Researcher: The site on the Stress responsive A/B Barrel Domain from Actinomycetes is largely helical, with prolines and other nonpolar side chains set among charged ones. How can an antibody Fv cover the greasy patches while accommodating the charges?

The target sequence is: MTQITHVVLVAWKNGHETADARVGPALRELGRSVPGIVSLVEGRSSSPEGKEDGYDYGFVITFKDASARDAYLPHPHHQVVAGMIGDHAERVLVFDV

The starting Fv is: VH: EVQLQQSGAELVRPGALVKLSCKASGFTSISNSMHWVKQRPEQGLELIGWIFLNNGGTIYDPKFQDKASITADTSSNTAYLQLSSLTSEDTAVYYCARSQKQSLAYWGQGTTLTVSS VL: DIKMTQSPSSMSASLGESVTITCKASRDIYDALSWYQQKPWKSPKTLIYYADELADGVPSRFSGSGSGQDYSLTISSLESDDTATYYCLQYFVALVTFGSGTKLELK

Modeller: That depends on the size, shape and charge of each loop residue. Every structure and binding effect here is computed, not measured. Numbering runs sequentially along each chain; antibody residues are marked VH or VL, and unmarked residues are the target's. The template is the best design so far.

Researcher: The opening round makes VL Tyr30Gln/Tyr91Val. What happens?

Modeller: The pair is predicted to be very harmful, so the starting design remains the template. VL Tyr30, in CDR-L1, rests against Pro25, and VL Tyr91, in CDR-L3, covers Val80. The variant has no reliable placement on the target. Losing broad aromatic surfaces is a plausible cause, though the edits cannot be separated.

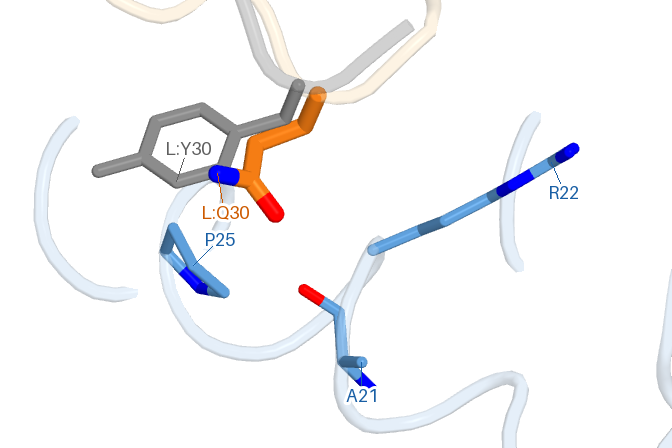
VL Tyr30Gln near Ala21, Arg22 and Pro25, with the old side chain gray, the new one orange and target residues blue. These views use one predicted model apiece and draw its polar contacts as dashes; the text follows the consensus of the predictions, so the two can differ.

Researcher: What about VL Phe92Ser/Ala94Leu, both in CDR-L3?

Modeller: These are also predicted to be very harmful and are dropped. VL Phe92 spans Pro25, Ala26 and Glu29, while VL Ala94 sits against Pro76 and His77. No dependable complex emerges after the change. Serine may leave a gap, leucine may crowd its neighbours, or both.

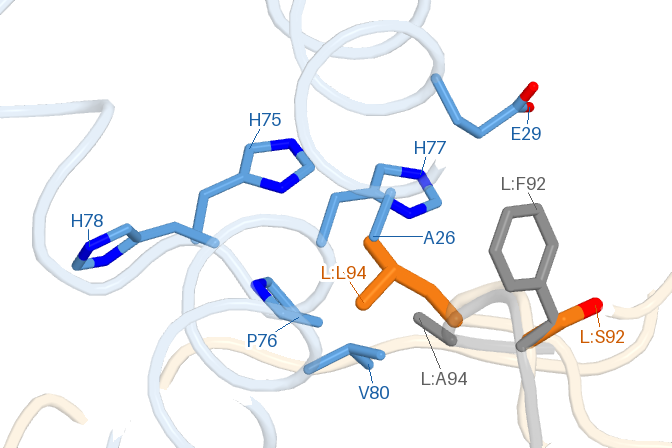
VL Phe92Ser/Ala94Leu laid onto the earlier pose, with Ala26, Glu29, Pro76 and His77.

Researcher: Next is VL Asp31Glu, in CDR-L1.

Modeller: It is predicted to be helpful and enters the template. Either acid forms a salt bridge with Arg22, and glutamate's extra methylene may allow a more relaxed geometry. The contacts alone don't explain the gain, since VH Lys101 loses touch with Asp87, and VL Tyr50 with Arg22.

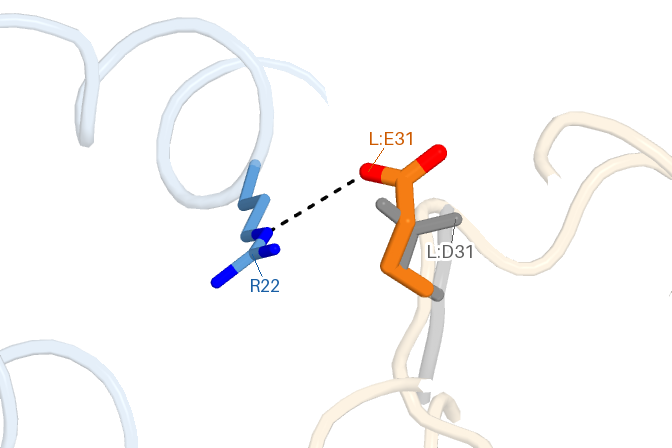
VL Asp31Glu beside Arg22.

Researcher: And reversing a charge in that loop, with VL Arg27Asp?

Modeller: The reversal is predicted to be harmful, so arginine stays. It pairs with Glu29, despite lying near the like charge of Arg32. Aspartate makes no lasting contact, giving up the salt bridge and possibly repelling Glu29.

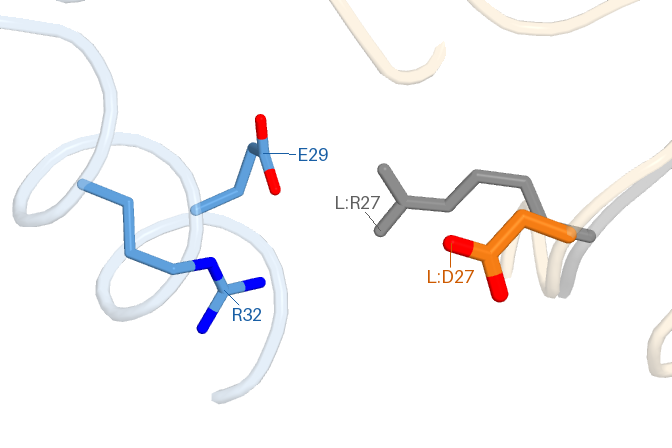
VL Arg27Asp with Glu29 and Arg32.

Researcher: How does VL Ala94Pro fare?

Modeller: It is predicted to be harmless, with no real gain, and the template keeps alanine. Proline retains the contacts with Pro76 and His77 and also reaches Val80. Its compact ring appears to fit, but an added contact need not improve a design.

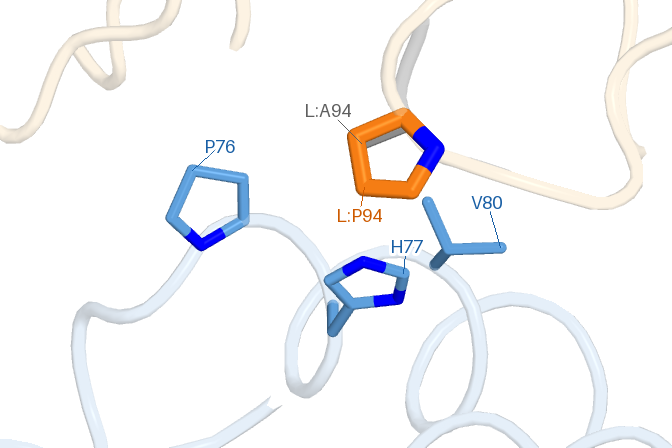
VL Ala94Pro with Pro76, His77 and Val80.

Researcher: Then comes VL Tyr50Leu/Phe92Tyr.

Modeller: This combination is predicted to be severely harmful and is discarded. VL Tyr50, in CDR-L2, lies against Asp87 and hydrogen bonds to it, while VL Phe92 covers the patch around Ala26. The variant's position is uncertain. Leucine cannot supply that hydrogen bond, and the new hydroxyl at VL 92 may lack room, but either could be responsible.

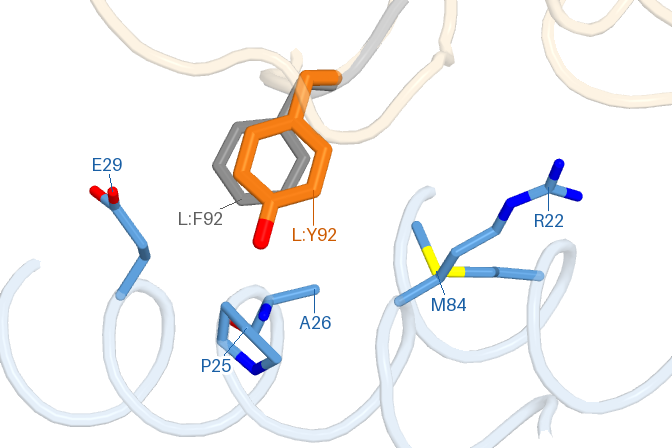
VL Phe92Tyr with Arg22, Pro25, Ala26, Glu29 and Met84.

Researcher: What does VL Glu31Pro/Tyr50Trp do?

Modeller: Together they are predicted to be harmful, and neither is kept. The salt bridge to Arg22 gives way to a backbone hydrogen bond. Tryptophan touches Arg22, Asp87 and His88 but lacks tyrosine's hydrogen bond to Asp87. VH Lys101 gains a backbone hydrogen bond to Asp87, yet the new contacts apparently fail to replace the original polar pairings.

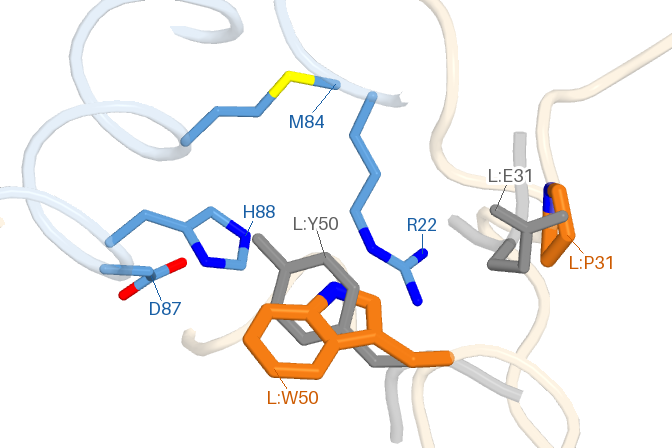
VL Glu31Pro/Tyr50Trp with Arg22, Met84, Asp87 and His88.

Researcher: This round changes both chains: VH Asn55Arg/VL Arg27Phe.

Modeller: The result is predicted to be harmless but no better, leaving the template unchanged. In CDR-H2, arginine touches Pro74 as asparagine does, while VH Trp50 gains Gln79 and VH Phe52 gains Pro74. VL Phe27 has no steady partner. The Glu29 salt bridge therefore seems dispensable here, unless the VH gains mask its loss.

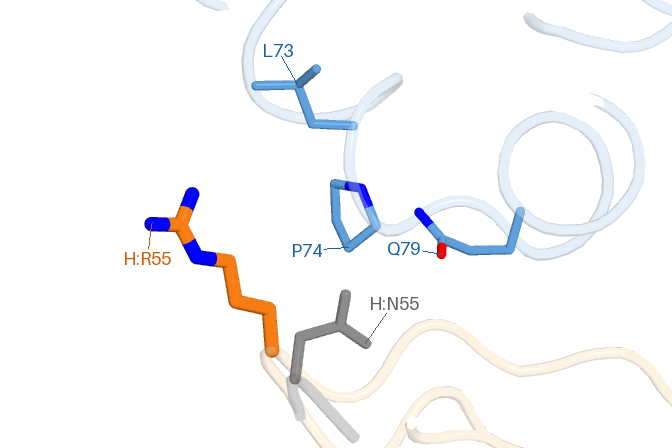
VH Asn55Arg with Leu73, Pro74 and Gln79.

Researcher: What about VH Phe52Tyr/VL Ala94Pro?

Modeller: The pair is predicted to be helpful, and both join the template. Tyrosine keeps phenylalanine's contact with Gln79, which VH Trp50 now also touches, and proline again adds Val80 to Pro76 and His77. Proline alone makes little difference, so the gain presumably comes from tyrosine or from the combination.

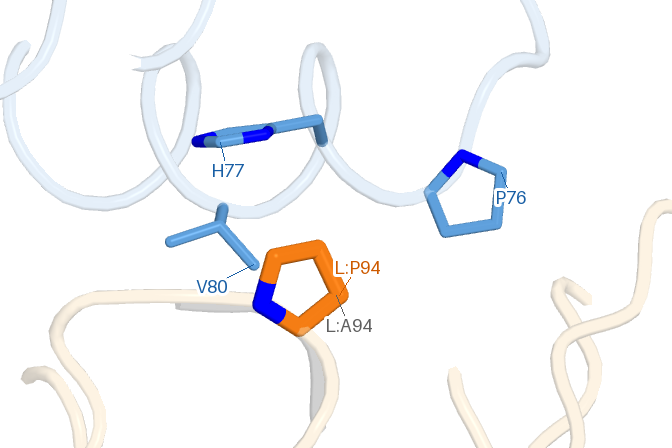
VL Ala94Pro against Pro76, His77 and Val80.

Researcher: Now VH Gln102Met/VL Val93Thr, one in each CDR3.

Modeller: These are predicted to be harmless, with little change, and are not adopted. Methionine meets Met84 just as glutamine does. VL Val93 only grazes Glu29, His77 and Val80, and threonine makes no persistent contact. Both positions seem to allow some variation in polarity at similar size.

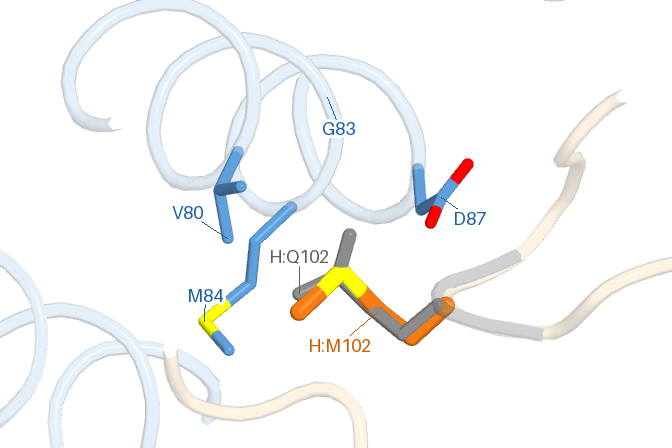
VH Gln102Met with Val80, Gly83, Met84 and Asp87.

Researcher: How about VH Leu53Phe/VL Pro94Ala?

Modeller: That pairing is predicted to be harmful, so the template stands. Neither residue at VH 53, in CDR-H2, holds a target contact, while alanine at VL 94 keeps Pro76 and His77 but gives up Val80. Proline may matter more alongside VH Tyr52, or phenylalanine may disturb its own loop.

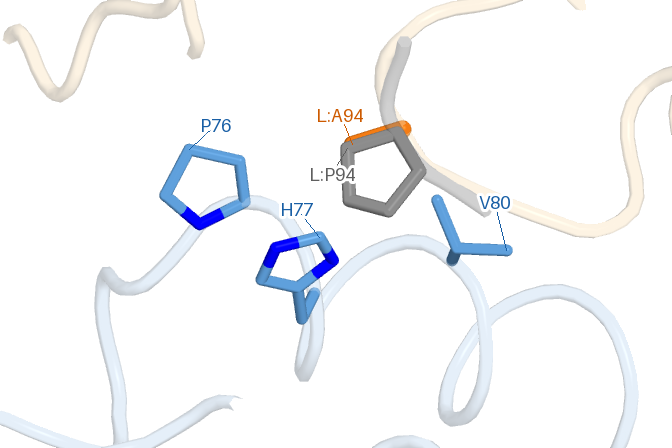
VL Pro94Ala with Pro76, His77 and Val80.

Researcher: What happens with VL Tyr30Asp alone?

Modeller: It is predicted to be very harmful, and tyrosine is retained. The ring's contact with Pro25 gives way to a complex that cannot be placed with confidence. Flat aromatic faces sit well on proline rings, which a short, charged side chain probably cannot imitate.

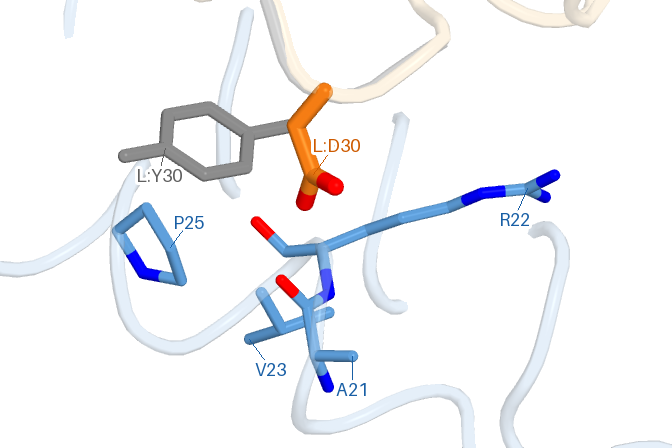
VL Tyr30Asp laid onto the earlier pose, with Ala21, Arg22, Val23 and Pro25.

Researcher: And VL Phe92Leu, which stays hydrophobic?

Modeller: The edit is predicted to be strongly harmful and is set aside. Leucine still touches Ala26 and Glu29 but misses Pro25. Elsewhere, VH Trp50 loses Gln79 and Val80, while VL Glu53 gains a salt bridge to Arg22 and VL Arg27 is no longer near Arg32. These scattered changes suggest that phenylalanine's shape helps seat the whole Fv.

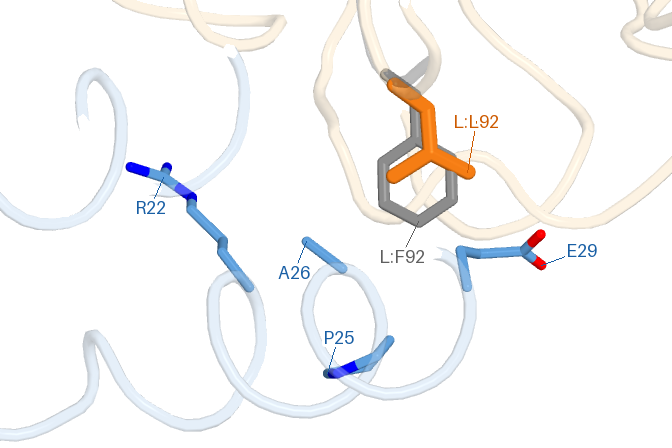
VL Phe92Leu with Arg22, Pro25, Ala26 and Glu29.

Researcher: Next, VL Tyr30Arg/Tyr50Arg.

Modeller: The arginines are predicted to be very harmful, and both tyrosines remain. In the template, VL Tyr30 covers Pro25, and VL Tyr50 touches Arg22 and hydrogen bonds to Asp87. The variant finds no trustworthy arrangement. Arginine could in principle pair with Asp87, but these edits remove rings and put positive charge near Arg22.

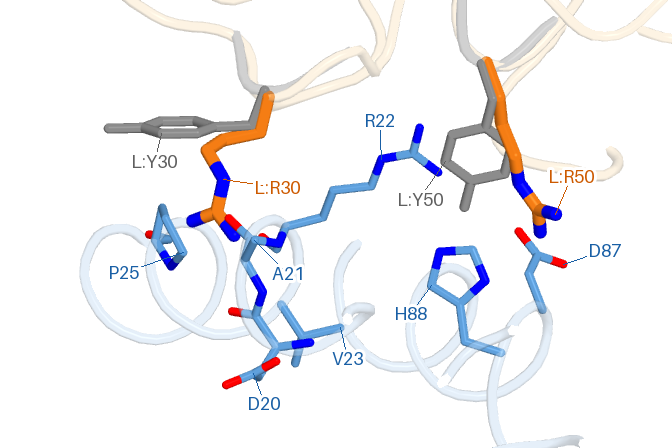
VL Tyr30Arg/Tyr50Arg laid onto the earlier pose, with Arg22, Pro25, Asp87 and His88.

Researcher: What comes of VH Gly57Ser/VL Ala32Val?

Modeller: They are predicted to be harmless, without an advantage, so neither is carried forward. Both original residues lack steady contacts. Serine, in CDR-H2, brushes Pro74 and Pro76, and valine, in CDR-L1, meets Arg22. Hydrogen bonds also appear from VH Gln102 to the Val80 backbone and from the VL Tyr30 backbone to Arg22. The contacts don't explain why this brings no gain.

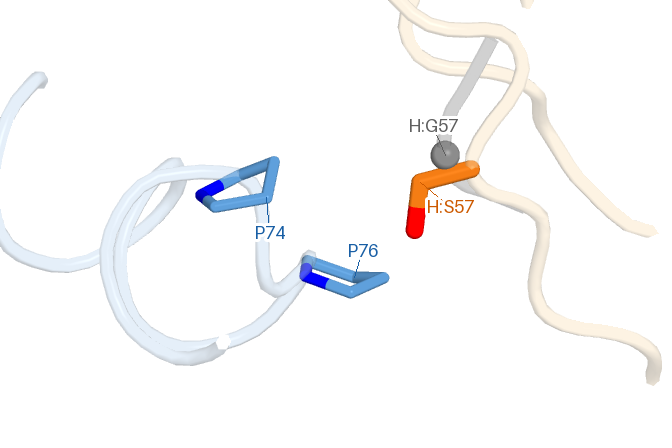
VH Gly57Ser near Pro74 and Pro76.

Researcher: And VH Asn55Tyr/Gly57Ser?

Modeller: This pair is predicted to be helpful and becomes part of the template. Tyrosine extends asparagine's Pro74 contact to Leu73. Serine, where glycine has no partner, now rests against Pro74 and hydrogen bonds to its backbone. VH Tyr52 gains Pro74 and His75, and VL Glu31 lies more closely along Arg22. CDR-H2 seems to enclose the target loop better, though neither edit is isolated.

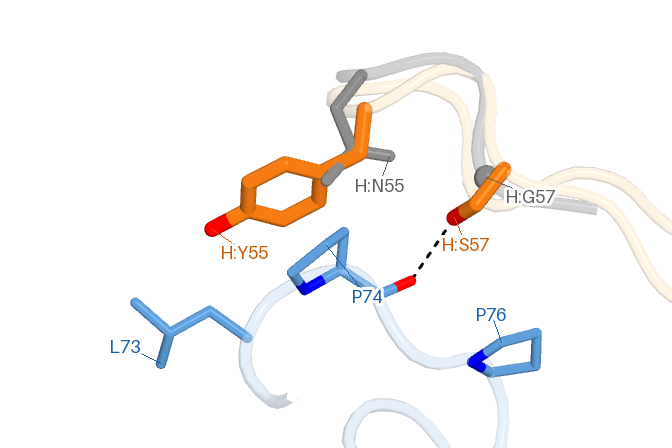
VH Asn55Tyr/Gly57Ser with Leu73, Pro74 and Pro76.

Researcher: Which design is best overall?

Modeller: That last template, carrying VH Phe52Tyr/Asn55Tyr/Gly57Ser and VL Asp31Glu/Ala94Pro. It is predicted to be far better than the start, with a confidently modelled interface.

Its sequence is: VH: EVQLQQSGAELVRPGALVKLSCKASGFTSISNSMHWVKQRPEQGLELIGWIYLNYGSTIYDPKFQDKASITADTSSNTAYLQLSSLTSEDTAVYYCARSQKQSLAYWGQGTTLTVSS VL: DIKMTQSPSSMSASLGESVTITCKASRDIYEALSWYQQKPWKSPKTLIYYADELADGVPSRFSGSGSGQDYSLTISSLESDDTATYYCLQYFVPLVTFGSGTKLELK

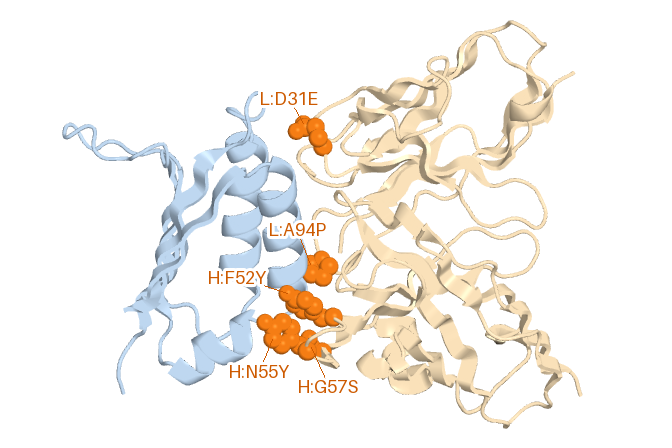
The whole final complex, with the target pale blue, the Fv pale orange and side chains that differ from the start as orange spheres.

Researcher: So what does this target want from a binder?

Modeller: The predictions favor aromatic rings over its prolines. The clearest cases are VL Tyr30 on Pro25 and VL Phe92 across Pro25, Ala26 and Glu29. Around Leu73 to Val80, they favor VH Tyr52 and Tyr55, with the small hydrogen-bonding VH Ser57 and compact VL Pro94, although that support comes from combined edits. VL Tyr91 covers Val80 and VH Trp50 and Ile59 cover Pro76, but their individual contributions are unknown.

For the charges, the predictions favor glutamate at VL 31 facing Arg22 and tyrosine at VL 50 donating a hydrogen bond to Asp87. VH 102 and VL 93 look more tolerant. The predictions argue against aspartate at VL 27, trading away the rings at VL 30 and 92, and assuming that more contacts mean stronger predicted binding.